The most distinctive residue at this site is a phenylalanine, the lone aromatic on a mostly helical surface crowded with charges. The target was a ferritin-like diiron domain-containing protein from Gammaproteobacteria, and the binder a 66-residue minibinder. All structures and all shifts in binding came from computation, not experiment.

Target: MNTTFKTLENLLHNAIDIHHRAGLLYRSLATSTTDERCHMLLDEMAGKEDQMATLIKEFAERAQPRILNTYLQYTLEENPEDVIAAAAPEGAVTITEIGELGQKLHSYQIGLMEGALREVASGEACELLQDILQLEKAEGRAFTRRADSVYGM

Starting binder: MRRREERIEEILEDMESFISAFMSFMERREESGGEADEEELERFMRVFMEMLDDWMKEFNEEMEEA

The predicted pose of the binder on its target:
Amino acid sequence: MNTTFKTLENLLHNAIDIHHRAGLLYRSLATSTTDERCHMLLDEMAGKEDQMATLIKEFAERAQPRILNTYLQYTLEENPEDVIAAAAPEGAVTITEIGELGQKLHSYQIGLMEGALREVASGEACELLQDILQLEKAEGRAFTRRADSVYGM
Amino acid sequence: MRRREERIEEILEDMESFISAFMSFMERREESGGEADEEELERFMRVFMEMLDDWMKEFNEEMEEA
């Protein structure tokens, strides 16, 4: 199932929505796990998703309308609802599955921004996307470092 | 397994990238006419500082490993 983003604003709203939904997913998993390590990791991941959603939202709200209306016509293989559903584990989760889930969703966001950058021609739109991509990459690398060293992934 | 020095450099690069994106955001905000919604700016700054603090904690943990 494909999703087409016609404007930069559409793409940014998608990114925000995915971060929000990821946070909801992580909190839902946290309430259903009895493993203390899994619970703490999921709570941390949910907080980070909320933070990222907030930052991207503020970037979008401060961008000039002409930048947000930049034509994009960017098509992805997946829609946002399918991304979360396909990523969600069934039943009790292991620490390894939680790490893989986090990596998958971070990779989605990075790929989304990188794909959009390939489609825009406007310098101002590119700069905005690059700023957001930098945030996504930095957070994704921080998650990987944490998963590798602190949570025994 | 990566070396401590490589992890530290990565953390610093990520913090620099994060700060750079923030500075670009602030520059863009000023160019857009400078209307200040103080509550929105405070919310953004709070979240930004919280995330930067997490990187600082990670950096300090790596520096204390000896």
């Amino acid at each position: 199932m494909n999703t087409t983003f016609k404007t930069l604003e559409n793409l940014l709203h998608n990114a925000i929505d995915i971060h929000h939904r990821a946070g909801l997913l992580y909190r839902s998993l946290a309430t259903s796990t009895t493993d203390e390590r899994c619970h703490m990791l999921l709570d941390e991941m949910a907080g980070k998703e909320d933070q990222m959603a907030t930052l991207i939202k503020e970037f979008a709200e401060r961008a000039q309308p002409r930048i947000l209306n930049t034509y994009l016509q960017y098509t992805l293989e997946e829609n946002p609802e399918d991304v979360i559903a396909a990523a969600a584990p069934e039943g009790a989760v292991t620490i390894t599955e939680i790490g893989e889930l986090g990596q998958k969703l971070h990779s989605y966001q990075i790929g989304l921004m990188e794909g959009a950058l390939r489609e825009v021609a406007s310098g101002e739109a590119c700069e905005l996307l690059q700023d957001i991509l930098q945030l996504e990459k930095a957070e994704g690398r921080a998650f990987t470092r944490r998963a590798d060293s602190v949570y025994g992934m | 397994m990566r070396r401590r020095e490589e992890r530290i450099e990565e953390i610093l690069e990520d913090m620099e990238s994060f700060i750079s994106a923030f500075m670009s955001f602030m520059e863009r905000r000023e160019e857009s006419g400078g209307e200040a919604d103080e509550e929105e700016l405070e919310r953004f700054m709070r979240v930004f500082m919280e995330m930067l603090d997490d990187w600082m904690k990670e950096f300090n943990e790596e520096m204390e490993e000896a």

The binder laid two helices across the site. Its F18, F25, F44 and M51 met a greasy patch formed by target L55, F59 and L135, while its E10, D14 and E58 paired with target R141 or R145. Each step changed the best design so far.

## Step 1: E50Q+E58D

Binder E50 hydrogen-bonded to target Q51, and binder E58 formed a salt bridge with target R145. The variant's predicted affinity decreased. Both replacements only grazed their partners. Aspartate is a carbon shorter than glutamate and probably could not reach the arginine. The starting design was kept.

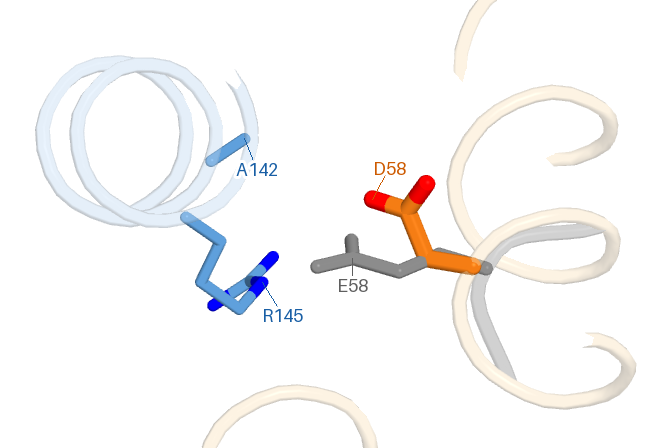
E58D near target A142 and R145, with the old side chain gray, the new one orange and target residues blue. Each close-up shows one of several predicted models, with close polar atoms joined by dashes; the description keeps to bonds found in a majority of the models.

## Step 2: R28L+E40W

Binder R28 lay against target L128 and paired with D131. Binder E40 paired with target R62 but sat near the like charges of target E58 and E61. Here, predicted binding improved, and both changes were carried forward.

L28 nestled against target I67, E124, E127 and L128, its backbone hydrogen-bonding to Q64. W40 lay on target E58 and R62 and hydrogen-bonded to the former. Extra nonpolar burial and relief of acid repulsion may have outweighed the lost salt bridges, though neither change was tested alone.

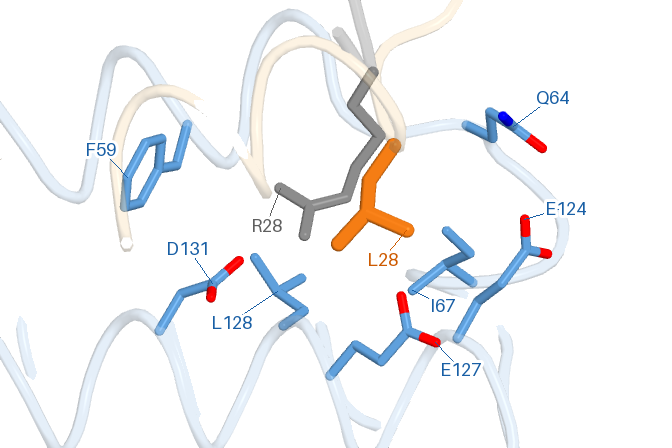
R28L among target F59, Q64, I67, E124, E127, L128 and D131.

## Step 3: R29T+E30M+R43K

Binder R29 rested on target R62, E30 met target R62, Q64 and P65, and R43 paired with target E58 and E61. The changes yielded a binder predicted to grip less firmly, and were dropped. T29 hardly reached the target and M30 made no lasting contact. K43 held target E58 but lost E61, and sat near the positive K57. Loosening around target R62 and the neighboring loop may have contributed.

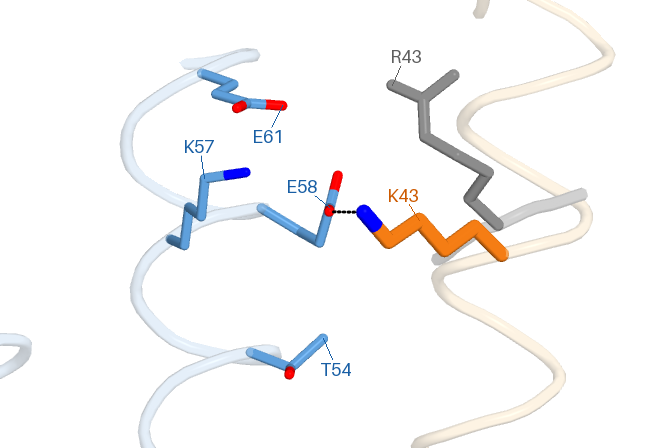
R43K beside target T54, K57, E58 and E61.

## Step 4: R7H+F25M+E27Q

Binder R7 and E27 only brushed target R145 and Q64, respectively, whereas F25 sat against target F59, R62, A63 and L128. Set against the best design so far, the variant was indistinguishable in predicted binding and was not kept. H7 and Q27 had no stable contacts. M25 still covered target F59 and L128, suggesting that a flexible hydrophobe could stand in for the ring.

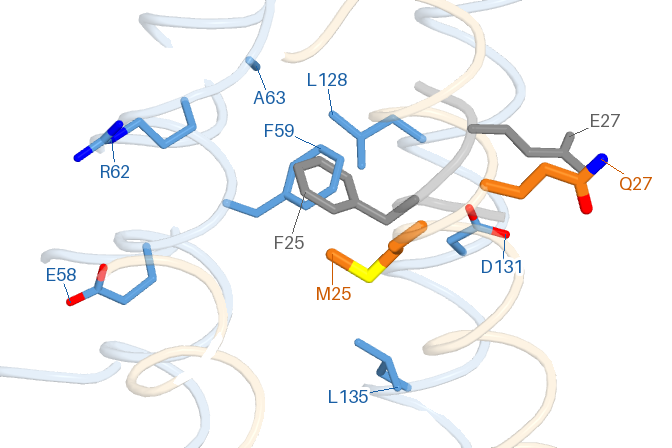
F25M and E27Q, with target F59, R62, L128 and D131 among the residues drawn.

## Step 5: D14Y+L28S+E30V

Binder D14 paired with target R141 and R145, L28 sat by target I67 and L128, and E30 met the target's Q64 loop. With these changes in place, the binder was predicted to underperform badly, and they were discarded. No reliable pose emerged. Losing a well-placed acid and a hydrophobic contact together was a plausible cause.

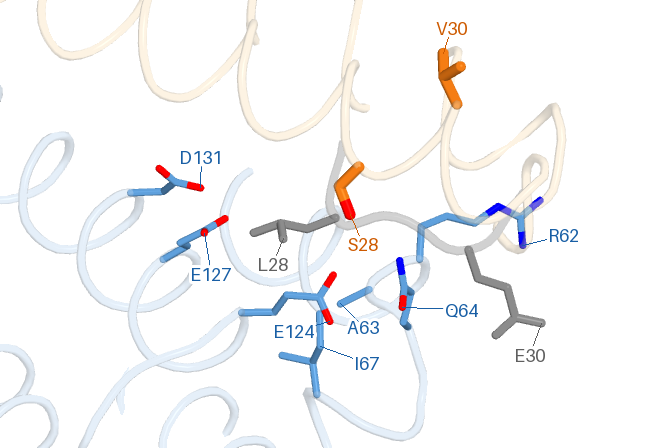
L28S and E30V, with the variant laid onto the earlier pose near target R62, Q64, I67 and E124.

## Step 6: F18L+F25Y+W40A

Binder F18 touched target L55 and L135, F25 touched target F59, R62, A63 and L128, and W40 lay on target E58 and R62. Predicted affinity increased, and this became the best design so far.

L18 kept target L135, Y25 lay across target E58, F59 and R62, and A40 scarcely touched anything. Binder L28 now sat on target F59, R62 and A63, and binder E13 gained a salt bridge to target R141. Trimming two bulky residues may have let the helices reseat, with tyrosine suiting the boundary between greasy and charged surface. No single change could be credited.

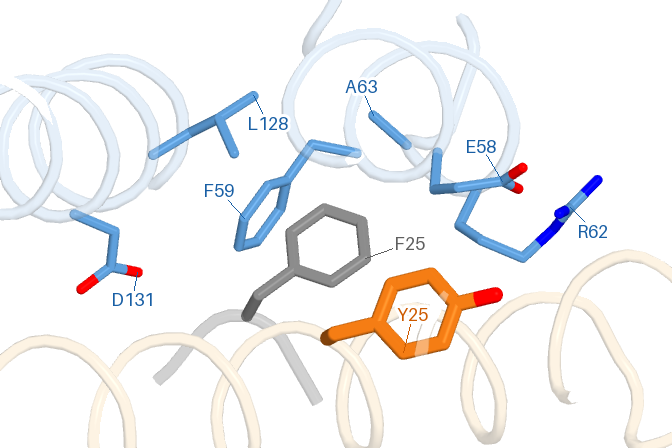
F25Y with target E58, F59, R62, A63, L128 and D131.

## Step 7: D14N+F44W

Binder D14 paired with target R141 and R145, and F44 lay on target L55, E58 and F59. Modelled binding worsened sharply, and the pair was rejected. The variant had no dependable pose. Asparagine removes the charge that suited those arginines, and tryptophan may have crowded the central patch; either could have been responsible.

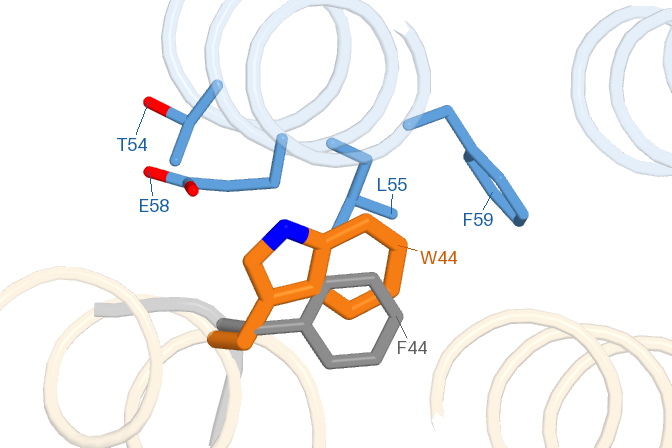
F44W, with the variant laid onto the earlier pose beside target T54, L55, E58 and F59.

## Step 8: S17N+R43L+E58I

Binder S17 touched target Q134, R43 paired with target E58 and E61, and binder E58 paired with target R145. The resulting binder was expected to hold less firmly and was set aside. N17 hydrogen-bonded to target Q134, L43 touched T54, and I58 touched A142 and R145. These contacts apparently did not repay the lost salt bridges, which also included that of binder E13.

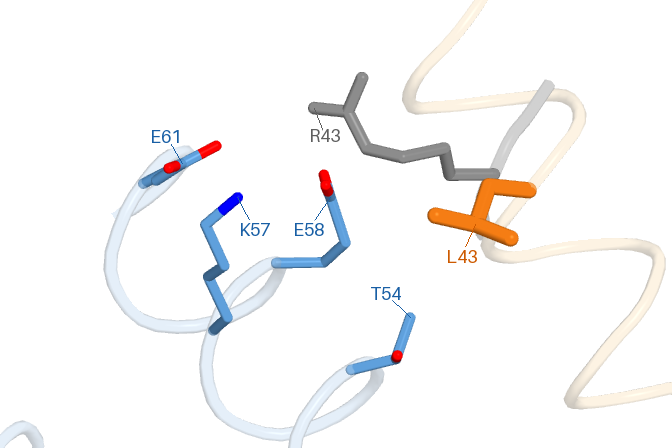
R43L near target T54, K57, E58 and E61.

## Step 9: R7D+D14Q+L28W

Binder R7 grazed target R145, D14 paired with target R141 and R145, and L28 rested on target F59, R62 and A63. The variant's computed binding was inferior, so it was not adopted. The binder docked differently, with D7 and Q14 out of steady contact and W28 over on target Q134, K137, A138 and R141. Removing the acid at 14 or enlarging 28 may have unsettled the original arrangement.

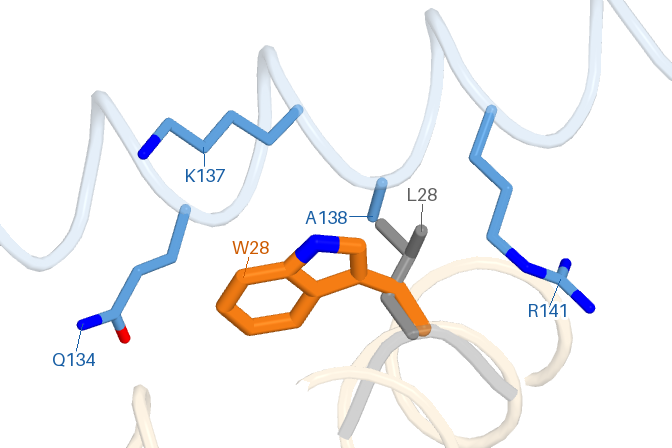
L28W near target Q134, K137, A138 and R141, with the old binder laid onto the new pose.

## Step 10: I11E+Y25H

Binder I11 leaned on target R145, and Y25 on target E58, F59 and R62. With both changed, the binder was predicted to fall far short of the best design so far, which stayed. E11 gained a salt bridge to target R145 and H25 kept the same neighbors, though binder E13 and S17 lost their contacts. That hardly explained so large a drop; perhaps both positions needed more nonpolar surface.

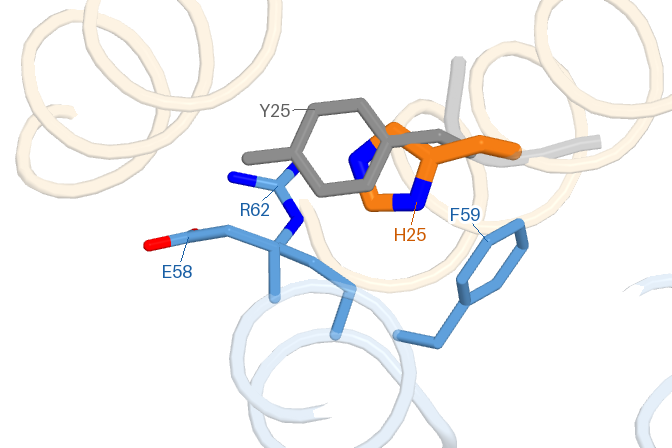
Y25H against target E58, F59 and R62.

## Step 11: Y25T+E31M

Binder Y25 covered target E58, F59 and R62. Binder E31 paired with target R66, bonded to Q64 through backbone, and sat near the acidic E124. Predicted affinity fell steeply, and neither change was kept. T25 no longer reached target E58, M31 had no firm contact, and binder S24 and L28 came off target F59. A short, branched threonine probably covered this patch poorly.

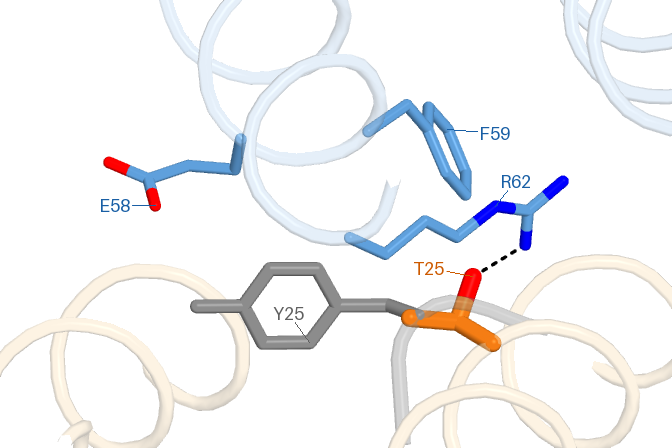
Y25T against target E58, F59 and R62.

## Step 12: S17D+L28I

Binder S17 touched target Q134, and L28 touched target F59, R62 and A63. In the prediction, binding held, and the design was left as it was. D17 hydrogen-bonded to target Q134 and paired with R141, while I28 kept F59 and R62. Binder A21 and S24 slipped off target F59, possibly cancelling any gain.

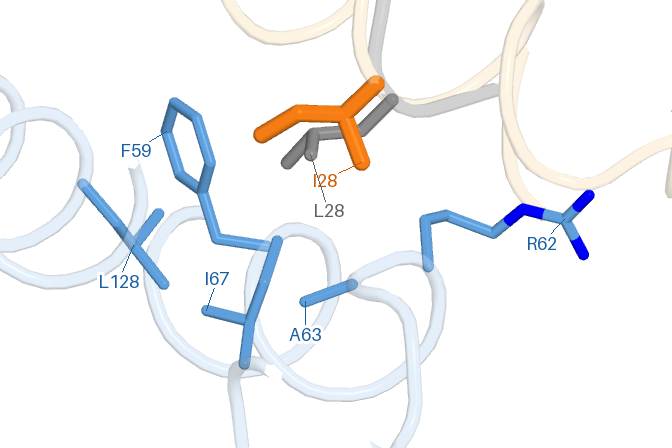
L28I among target F59, R62, A63, I67 and L128.

## Step 13: S17D+R29Y+F44A

Binder S17 touched target Q134, R29 touched target R62, and F44 spanned target L55, E58 and F59. This binder was predicted to grip about as firmly and was not carried forward. D17 again paired with target R141, and Y29 stayed on R62. A44 retained only target E58, but binder F48 now reached target L55, which may have compensated for the missing ring.

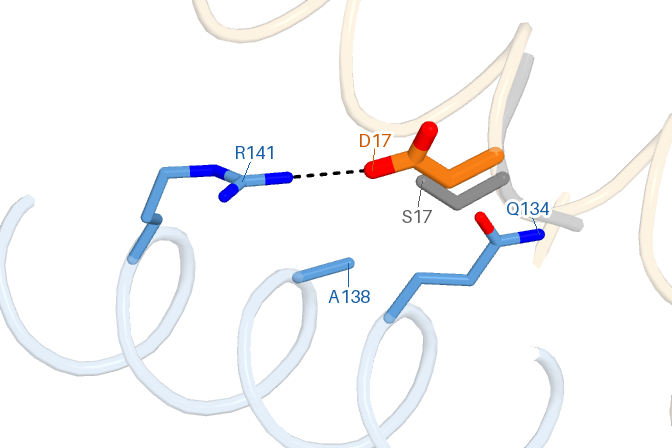
S17D near target Q134, A138 and R141.

## Step 14: E13D+L18T+A40R

Binder E13 paired with target R141, L18 sat on target L135, and A40 skimmed target E58 and R62. Modelled binding proved far inferior, and the changes were dropped. The pose shifted: D13 lost contact, T18 stayed on target L135, and R40 only brushed target E58 and E61. A polar threonine on the greasy patch, or an arginine near target R62, could have been the trouble.

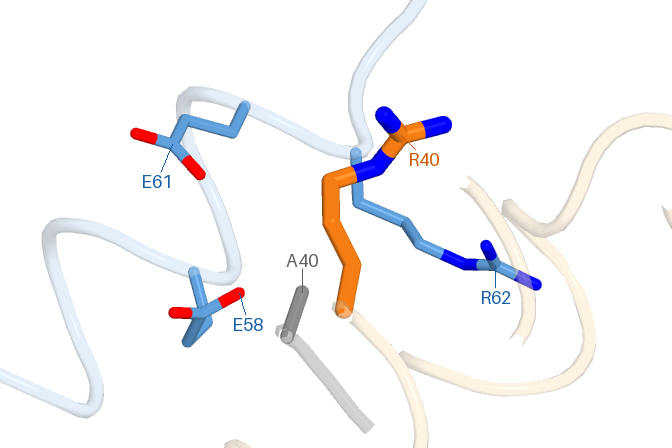
A40R near target E58, E61 and R62.

## Step 15: I11W+E13Y

Binder I11 rested on target R145, and E13 paired with target R141. With these aromatics in place, the binder was predicted to do much worse, and they were discarded. W11 hardly met target R145, and Y13 traded the salt bridge for a hydrogen bond to target Q134. The large rings seemed to fit this end of the site poorly.

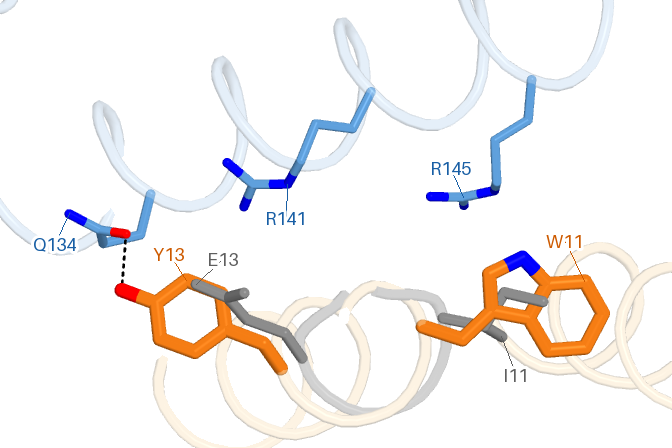
E13Y and I11W near target Q134, R141 and R145.

## Step 16: E31A+M51K+D54T

Binder E31 met target Q64 and R66, M51 lay on target Q51, L55 and E139, and D54 paired with target K48. Predicted affinity was maintained, and the best design so far stood. A31 kept the backbone hydrogen bond, and T54 only grazed target K48. K51 still lay on target L55, hydrogen-bonded to Q51 and paired with E139, perhaps offsetting the lost salt bridges. Tolerance of E31A also made Y25T the likelier culprit in step 11.

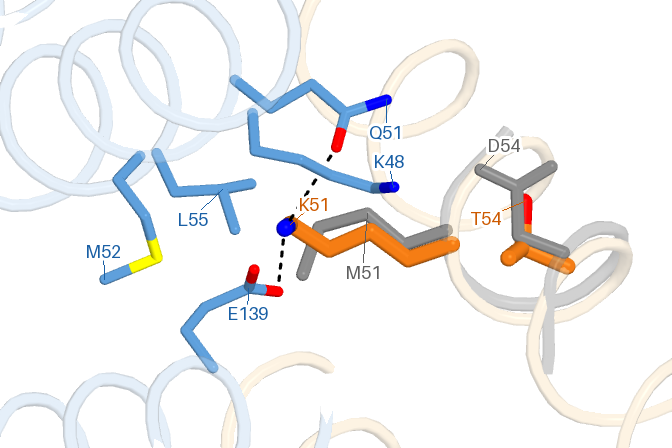
M51K and D54T near target K48, Q51, M52, L55 and E139.

## Step 17: L18Y+L28F+A40M

Binder L18 touched target L135, L28 touched target F59, R62 and A63, and A40 skimmed target E58 and R62. Computed binding deteriorated greatly, and the variant was rejected. The binder took a different pose, in which none of the new side chains held a contact. Enlarging all three probably overfilled the original interface.

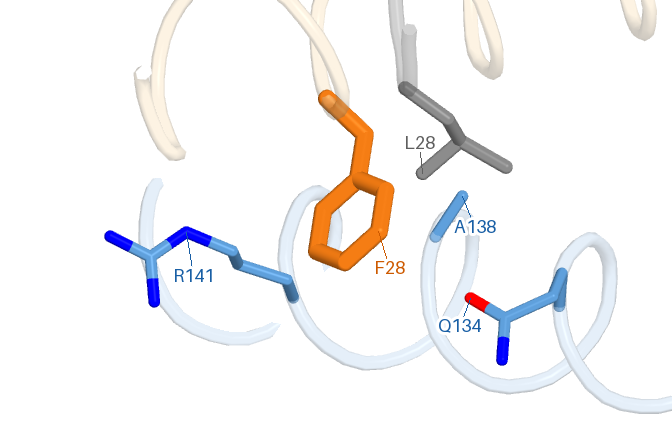
L28F near target Q134, A138 and R141, with the old binder laid onto the new pose.

## Step 18: E10S+S17D

Binder E10 touched target R141 and paired with R145, and S17 touched target Q134. The changes gave a binder expected to hold about as firmly, and were not retained. S10 hydrogen-bonded to target R145, and D17 paired with R141. In effect an acid had moved along the helix, which may have preserved the charge match.

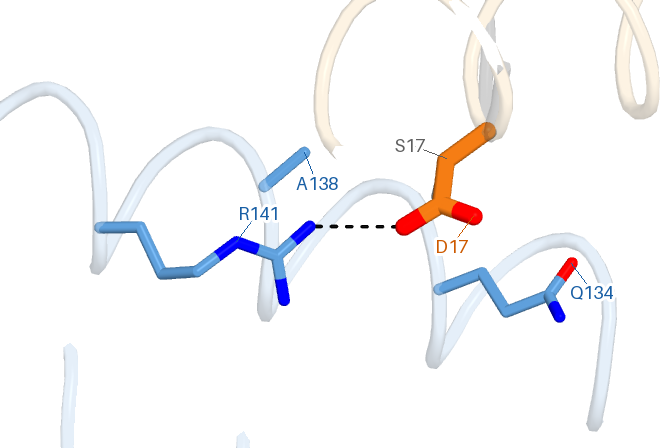
S17D beside target Q134, A138 and R141.

## Step 19: E13D+E50Q

Binder E13 paired with target R141, and E50 hydrogen-bonded to target Q51. Predicted binding was indistinguishable from that of the best design so far, which was kept. Q50 preserved the hydrogen bond, while D13 barely reached target R141. That salt bridge thus seemed dispensable, pointing suspicion toward L18T or A40R in step 14 and, less directly, E58D in step 1.

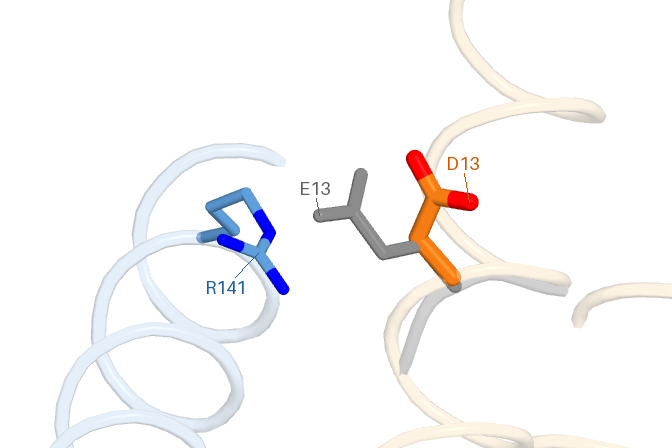
E13D beside target R141.

## The best design and what the target wants

The best design came from step 6 and differed from the start by F18L+F25Y+R28L+E40A. Its predicted binding was far better than the starting design's, and its interface was modelled with confidence.

Final binder: MRRREERIEEILEDMESLISAFMSYMELREESGGEADEEALERFMRVFMEMLDDWMKEFNEEMEEA

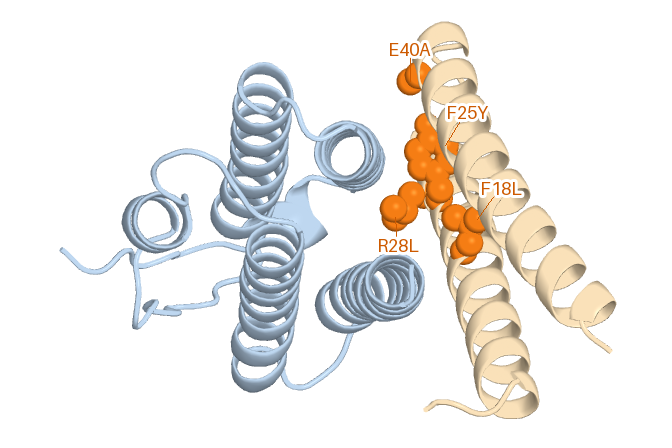
The final complex, with the target pale blue, the binder pale orange and the side chains that differ from the start as orange spheres.

Since changes always came in groups, preferences at single positions remain inferences. The predictions favored covering target L55, F59 and L135 without overfilling: leucine at binder 18, leucine or isoleucine at 28, and tyrosine at 25, where phenylalanine and methionine had served in an earlier design. Alanine sufficed at 40. Binder F44, V47 and M51 completed the patch, although alanine at 44 and lysine at 51 were tolerated in combination.

Around that patch, the predictions favored complementary charges. Binder D14 and E58 faced the target's R141/R145 pair, with I11 resting on R145, and binder R43 faced target E58 and E61. Every variant that altered one of these four binder residues lost predicted affinity. The binder's acids at 10, 13, 31, 50 and 54 were more negotiable, and adding one at 17 brought no clear gain.

The modelled outcomes argued against neutralizing 14, shortening 58, putting histidine or threonine at 25, and placing tryptophan at 11, 28 or 44. They also disfavored enlarging 18, 28 and 40 together, and showed that a new salt bridge was no guarantee of better predicted binding.